# Changing a minibinder against a rubrerythrin diiron-binding domain-containing protein

The target was a rubrerythrin diiron-binding domain-containing protein from Candidatus Thermoplasmatota.

Target sequence: MCSVKRKTEGFYTANEITPSMNNTDLKITTQEEFLSLFGKAYWLETQFENIMQWQAYMTIKNENYRNALFQISHDSEKHKIILTQLITHLKEVTVKNLEDYAGLKEKEIDFKGKWDEEIITELLKNEHLALDLYTKLHTFTDKEFLKKIWTGSNSDQFFKHLEFLIKEEKKHITLLTPLAGKLERIL

Starting minibinder: LEEFFEELKGEVSPEEFRIQESAIYKFLKRGSFSKEELEKLLKTMNLSEKKRFGKFILDIMNFEEEMQ

A model of the two together, with the target as the first chain:
């Protein structure tokens, strides 16, 4: 059983990120708002969820669950590459900036003594969190704001990659939900 | 890690081995896993899983190259 230290996240609601409301439009129009959400998504995929998924794979005994986790871990390695590539297009964005804005702190990951279905339930919570973050970024990032902070002319790639990531998270939720079903029903 | 490479040599052609071995070293260079973490992961795998892992790493490294 492996213990892994990882930063936990602070999460902000749309109201906390956008303290003044336009009656018709809740857009992410500042770097602070953007980095708060993007930093959380980046950290979740690259530092927390990726390591957690492989630790779960090493711990889980059920062959069908291991097969599902292998696929999800494979997909998550590609998601890490996508997010890292997106950072290269964002002006004045560094890993340091993302960490600072996300308000992250380390949390130890330990699956010792947990049933396979309990482990799957924890992973499923992270897939839902990732879906929520990507959906907020896709829906609320203002296109004109993004153009200001994007290097080059093809800022629409940001939204295309988020559409793909959203589809991927929905796929992972579909794969994991039946595996966690009995435990979810009890809890 | 040396044990994993010896197992893999018996399962694939010499050319396939060189390609997958190179991909594994590139993957470690990214820093996603320490060598120790990778060795712990490999110890939980049977031979079929190890063969799948070699192909998986190659696929990831090819994907990264294409994204750049």

All structures and binding outcomes here were predicted by computation, and none was measured in an experiment.

## Serine 22 to lysine

The first mutant changed serine 22 to lysine in the binder's second helix, and predicted binding stayed about the same. Neither side chain kept in contact with the target, so the added positive charge had no obvious partner. The starting design remained the incumbent, the best design so far.

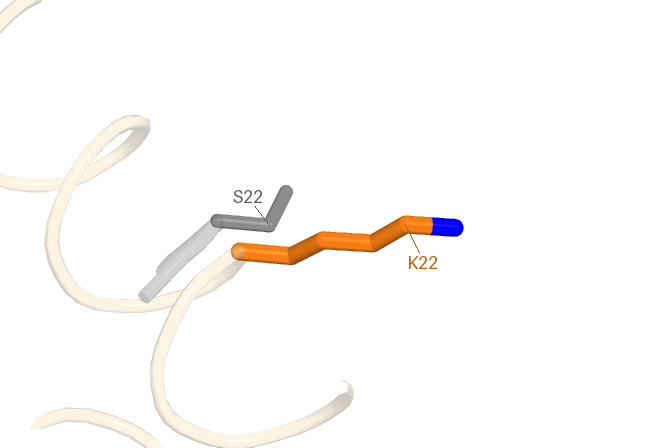
Serine 22 to lysine, with the old side chain gray and the new one orange; target residues, blue in close-ups, were too distant to draw here. These views use one predicted model apiece and draw its polar contacts as dashes; the discussion ignores those that don't recur across predictions.

## Threonine 44 to aspartate, arginine 52 to tryptophan, phenylalanine 63 to tryptophan

With aspartate at 44 in helix 3 and tryptophans at 52 and 63 in helix 4, predicted binding was far weaker. The binder's Thr44 had met target Met58 and Arg66, Arg52 had rested on target Phe70, and Phe63 had covered target Lys78, Ile81 and Ile82. The mutant could not be placed reliably, so whether the new charge or the added bulk was responsible remained unclear.

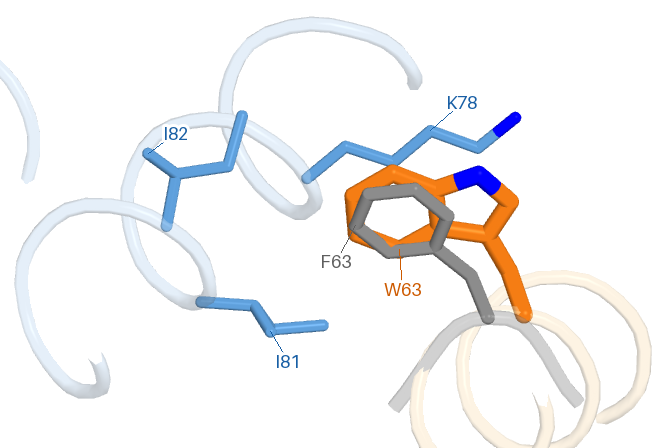
Phenylalanine 63 to tryptophan, beside target Lys78, Ile81 and Ile82.

## Phenylalanine 33 to glutamine, arginine 52 to isoleucine, phenylalanine 63 to leucine

This mutant combined glutamine at loop position 33 with isoleucine at 52 and leucine at 63, and came out far behind in the prediction. It removed the binder's rings from beside target Trp54 and Ile81, along with the long arginine against target Phe70. Lost packing was a plausible cause, but the modelled complex was too uncertain to show it.

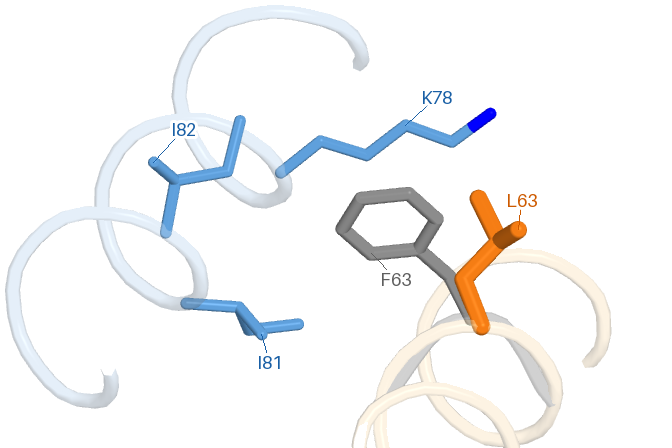
Phenylalanine 63 to leucine, overlaid on the incumbent's pose near target Lys78, Ile81 and Ile82.

## Lysine 40 to glutamate

Changing lysine 40 to glutamate in helix 3 left predicted binding essentially level, and the incumbent stayed. Both side chains only grazed target Met58, which may be why reversing the charge mattered so little.

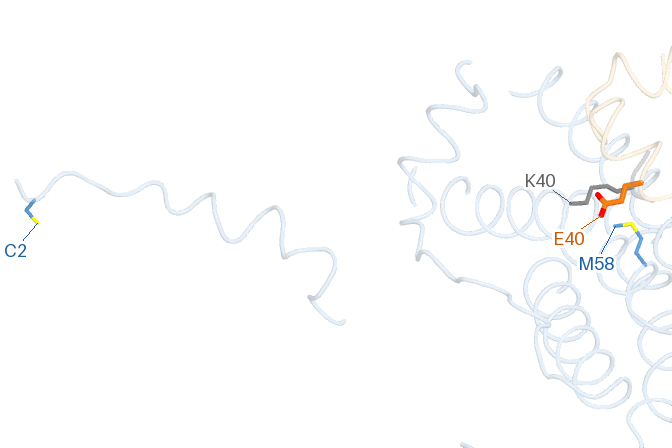
Lysine 40 to glutamate, with target Cys2 and Met58.

## Phenylalanine 33 to methionine, leucine 41 to phenylalanine, phenylalanine 63 to lysine

Methionine at 33, phenylalanine at 41 and lysine at 63 together made predicted binding much weaker. The binder's Leu41, in helix 3, had nestled against target Trp54, Tyr57 and Met58. A ring might have crowded that spot, and lysine at 63 could have put a positive charge beside target Lys78 and its greasy neighbours. Without a dependable pose, neither idea could be checked.

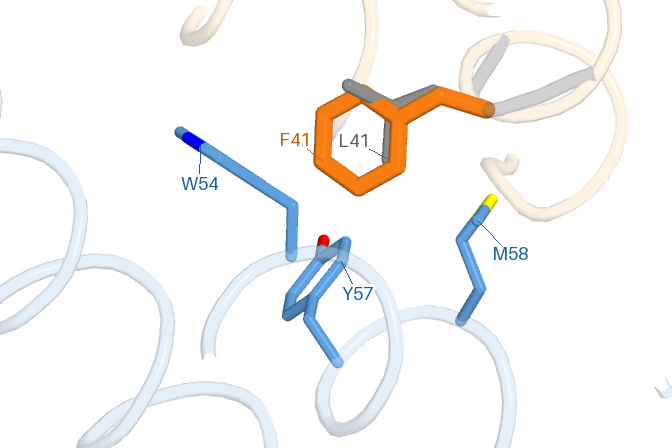
Leucine 41 to phenylalanine, overlaid on the incumbent's pose among target Trp54, Tyr57 and Met58.

## Glutamate 21 to arginine

The change of glutamate 21 to arginine, in helix 2, roughly tied with the incumbent in the prediction and was not kept. Neither residue engaged the target consistently. Elsewhere, binder Met67 reached target His161, while binder Phe56 and Ile60 lost touch with target Glu77 and Lys78, respectively, to little net effect.

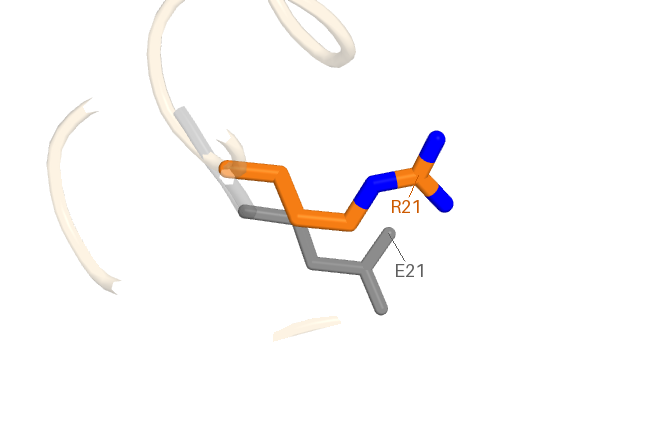
Glutamate 21 to arginine, with no target residue near enough to draw.

## Phenylalanine 63 to tyrosine

Predicted binding hardly moved on changing phenylalanine 63 to tyrosine, so phenylalanine stayed. The new ring lay against target Lys78, Ile81 and Ile82, as the old one had. This suggested that the patch could accept a hydroxyl group while a flat ring still covered its hydrocarbon surface.

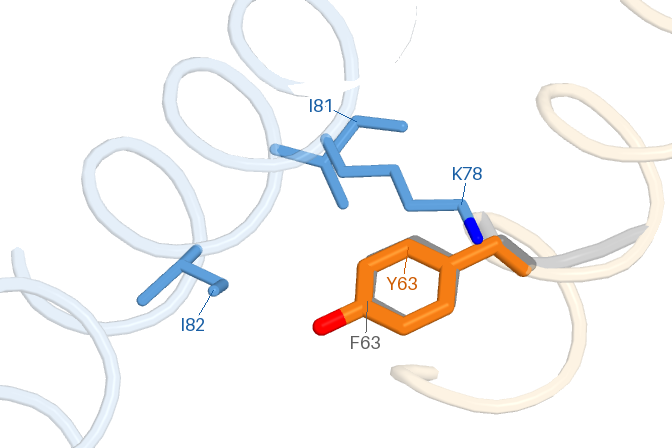
Phenylalanine 63 to tyrosine, against target Lys78, Ile81 and Ile82.

## Arginine 30 to glutamate, lysine 40 to tyrosine, phenylalanine 56 to methionine

A mutant with glutamate at 30 in helix 2, tyrosine at 40 in helix 3 and methionine at 56 in helix 4 came out ahead in the prediction. It became the incumbent, carrying all three changes forward.

The binder's Arg30 had formed a salt bridge with target Glu77, but had also sat near the like charge of target Lys80. Glu30 made no lasting contact, while nearby binder Ser32 gained a hydrogen bond to target Glu77. Binder Tyr40 settled against target Met58. Binder Met56 kept the contacts with target Trp54, Phe70 and His74 but gave up Glu77.

Along the binder's helix 4, Phe53 gained packing with target Trp54 and Asp59 with target His74, while Ile60 lost target His74 and Lys78. Relief of charge repulsion or the flexibility of methionine might have helped, but this mutant could not separate them.

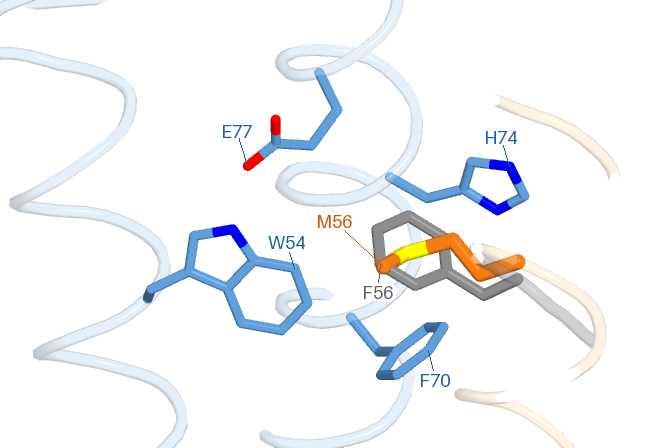
Phenylalanine 56 to methionine, among target Trp54, Phe70, His74 and Glu77.

## Leucine 41 to valine, arginine 52 to serine, phenylalanine 53 to tyrosine

Predicted binding was far weaker with valine at 41, serine at 52 and tyrosine at 53. The binder shifted: its Val41 met target Met52 instead of Trp54, Tyr57 and Met58, and its Tyr53 traded target Trp54 for Met52. Positions 52 and 53 still touched target Phe70, but binder Ser32 lost its hydrogen bonds to target Glu77 and Lys80. The shorter valine may have anchored the binder less well, though any of the changes could have contributed.

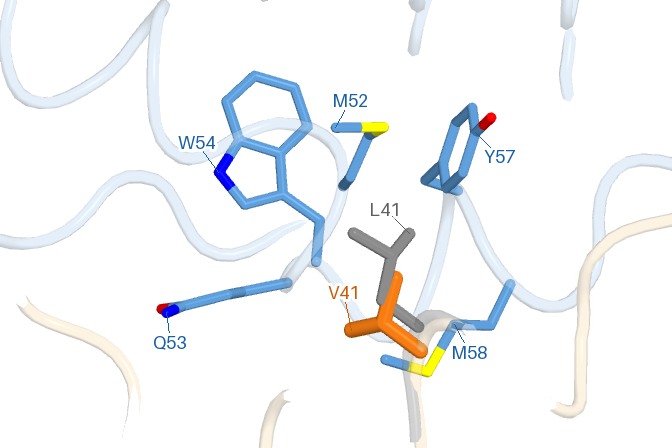
Leucine 41 to valine, with target Met52, Gln53, Trp54, Tyr57 and Met58.

## Threonine 44 to valine, glutamate 49 to aspartate, phenylalanine 63 to alanine

Placing valine at 44, aspartate at 49 and alanine at 63 put this mutant far behind in the prediction. Binder Val44 still touched target Met58 but lacked the backbone hydrogen bond to target Arg66. In helix 4, the shorter Asp49 lost the salt bridge to that same arginine, instead hydrogen bonding to target Tyr57 and leaning on it and Phe70. Binder Ala63 merely brushed target Lys78. Both polar contacts and greasy surface were lost, and either could have mattered.

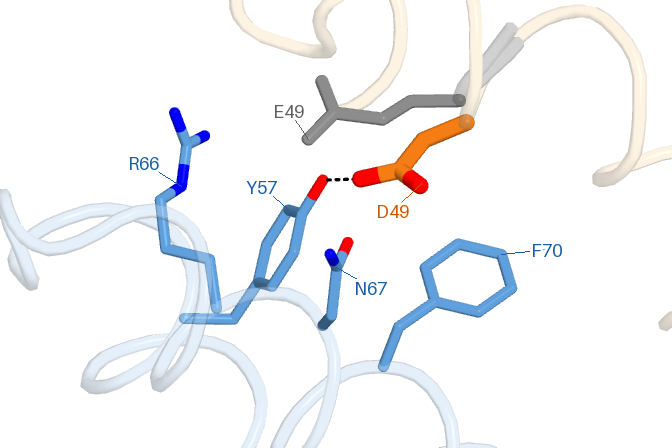
Glutamate 49 to aspartate, with target Tyr57, Arg66, Asn67 and Phe70.

## Glutamine 20 to leucine, lysine 26 to arginine, methionine 56 to valine

Leucine at 20 and arginine at 26, both in helix 2, joined valine at 56, and predicted binding was weaker. The helix 2 positions had no persistent target partners before or after. Binder Val56 held target Phe70 and His74 but no longer reached Trp54. Its shorter reach was one possible cause, as were indirect effects of the other changes.

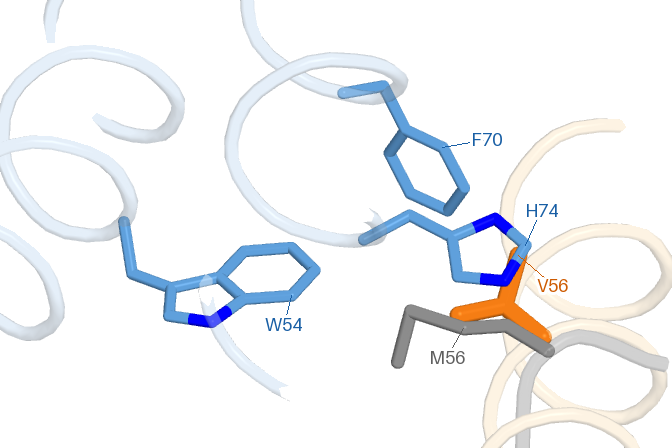
Methionine 56 to valine, beside target Trp54, Phe70 and His74.

## Tyrosine 40 to glutamate

Changing tyrosine 40 to glutamate made predicted binding stronger, and this mutant became the incumbent. The tyrosine had lain against target Met58, whereas glutamate only skimmed it, and binder Ile60 regained target His74. The ring's contact was evidently dispensable. Glutamate may suit a position at the interface's edge, but it had done no better than lysine earlier, and the local contacts did not explain the gain.

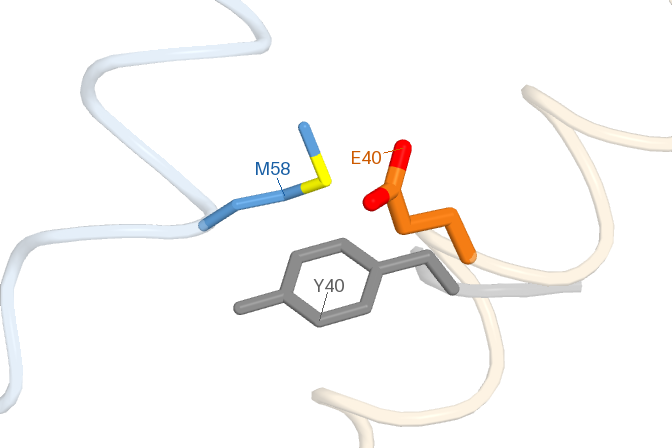
Tyrosine 40 to glutamate, next to target Met58.

## Arginine 52 to tyrosine

With arginine 52 changed to tyrosine, the design came out behind in the prediction. In the incumbent, binder Arg52 had rested on target Phe70 and hydrogen bonded to target Asn67. Tyrosine kept only the packing. Arginine's long stem and polar tip apparently served both partners in a way the rigid ring did not.

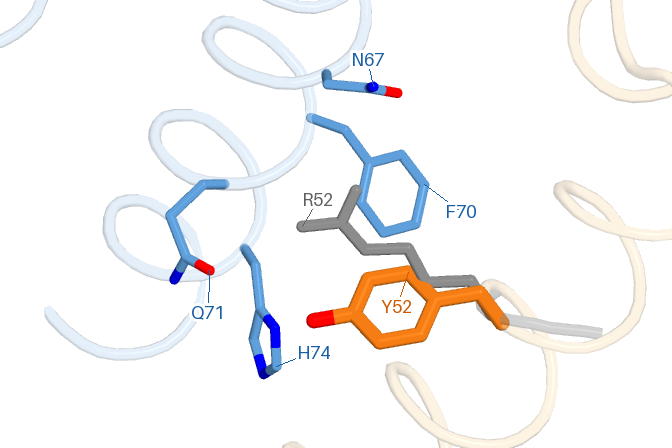
Arginine 52 to tyrosine, with target Asn67, Phe70, Gln71 and His74.

## Glutamate 49 to lysine

Predicted binding became far weaker on changing glutamate 49 to lysine. Binder Glu49 had made a hydrogen bond to target Tyr57 and a salt bridge with target Arg66. No trustworthy arrangement emerged for the mutant, but the likely explanation was that a positive side chain turned attraction to the arginine into repulsion.

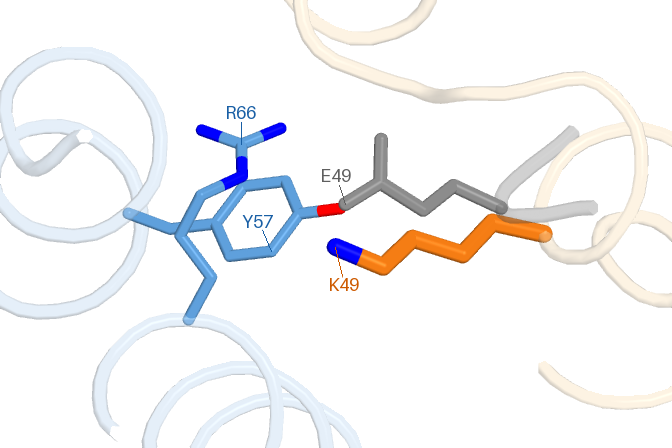
Glutamate 49 to lysine, overlaid on the incumbent's pose beside target Tyr57 and Arg66.

## Methionine 45 to leucine

The change of methionine 45 to leucine, in the loop between helices 3 and 4, left the mutant far behind in the prediction. Leucine still touched target Tyr57, but neighbouring binder Thr44 lost its contact with target Met58 and its backbone hydrogen bond to target Arg66. Although similarly greasy, leucine is branched, and its shape may have displaced the adjoining backbone.

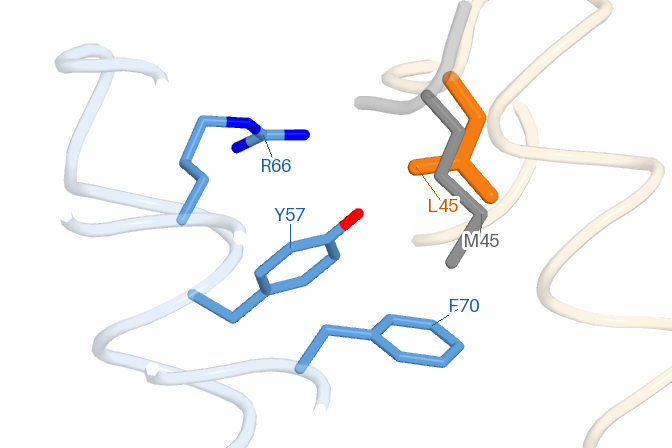
Methionine 45 to leucine, with target Tyr57, Arg66 and Phe70.

## Lysine 26 to arginine, methionine 56 to phenylalanine, isoleucine 60 to valine

Arginine at 26, phenylalanine at 56 and valine at 60 gave much weaker predicted binding. Binder Arg26 again found no regular partner. The restored Phe56 met target Phe70 and His74 but missed Trp54, and the smaller Val60, a helical turn away, kept target Glu77 but lost His74. Poorer packing along helix 4 was a reasonable reading, though no single change could be blamed.

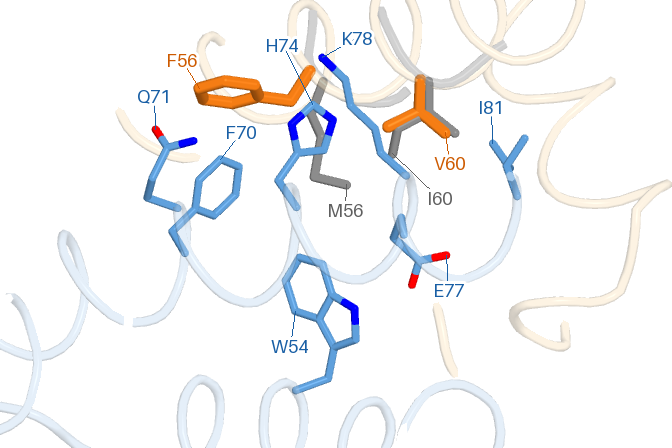
Methionine 56 to phenylalanine and isoleucine 60 to valine, with target residues including Trp54, Phe70, His74 and Glu77.

## Phenylalanine 33 to methionine, methionine 56 to valine, glutamate 64 to alanine

Combining methionine at 33, valine at 56 and alanine at 64 left predicted binding about unchanged, and the incumbent stood. Binder Met33 preserved the contact with target Trp54, and Ala64 the one with target Ile81. Binder Val56 retained only target His74. Unless the other changes compensated, this cast doubt on valine as the cause of the earlier setback involving it.

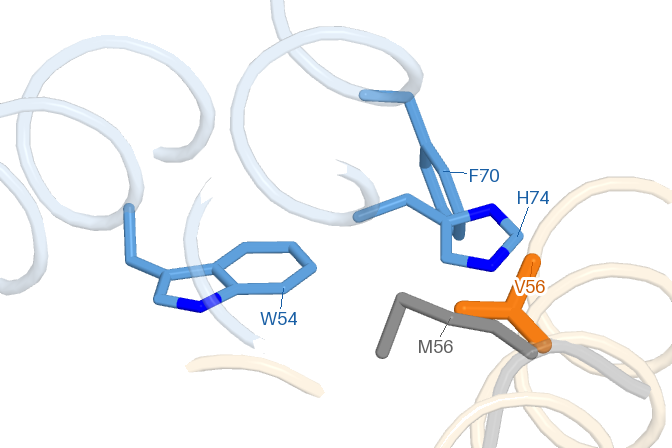
Methionine 56 to valine, with target Trp54, Phe70 and His74.

## The final design

The best design overall came from the tyrosine 40 to glutamate mutant: LEEFFEELKGEVSPEEFRIQESAIYKFLKEGSFSKEELEELLKTMNLSEKKRFGKMILDIMNFEEEMQ

It differed from the start by arginine 30 to glutamate, lysine 40 to glutamate and phenylalanine 56 to methionine. Its predicted binding was far stronger, and its interface was modelled with confidence. Since lysine 40 to glutamate alone had been neutral, the gain probably depended on position 30, position 56 or both.

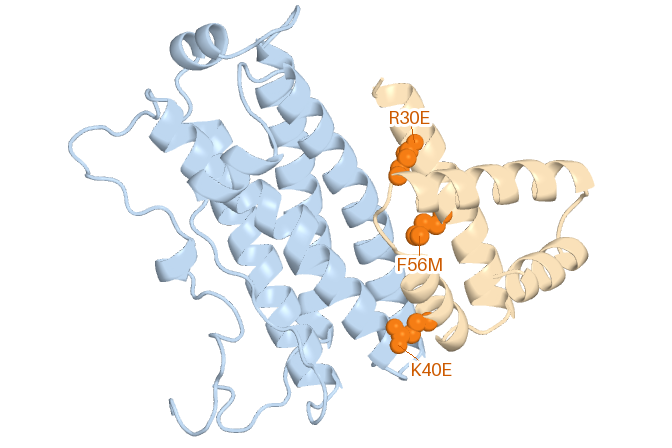
The final complex, with the target pale blue, the binder pale orange and the side chains that differ from the start as orange spheres.

## What this target wants from a binder

The predictions favored a mostly hydrophobic surface laid along the target's helices. The binder's Phe33, Leu41 and Met45 covered the target patch of Trp54, Tyr57 and Met58, with unbranched methionine much preferred to leucine at 45. Binder Phe53, Met56 and Ile60 lined the stretch around target Phe70 and His74. Binder Phe63 and Met67 covered target Ile81 and Ile82, and tyrosine served about as well at 63.

Among polar binder residues, the predictions favored glutamate at 49 for target Tyr57 and Arg66, and arginine at 52 for target Asn67 and Phe70. The best design also paired its Thr44 with target Arg66 through a backbone hydrogen bond, its Ser32 with target Glu77 and Lys80, and its Asp59 with target His74 and Lys78. Binder positions 21 and 22 tolerated the charge changes tried.

The clearest things to avoid in the binder were lysine at 49, leucine at 45 and tyrosine at 40 or 52. The predictions also leaned against replacing Leu41, shortening Ile60, keeping Arg30 with Phe56, or straying from phenylalanine or tyrosine at 63, although that evidence came only from combined changes.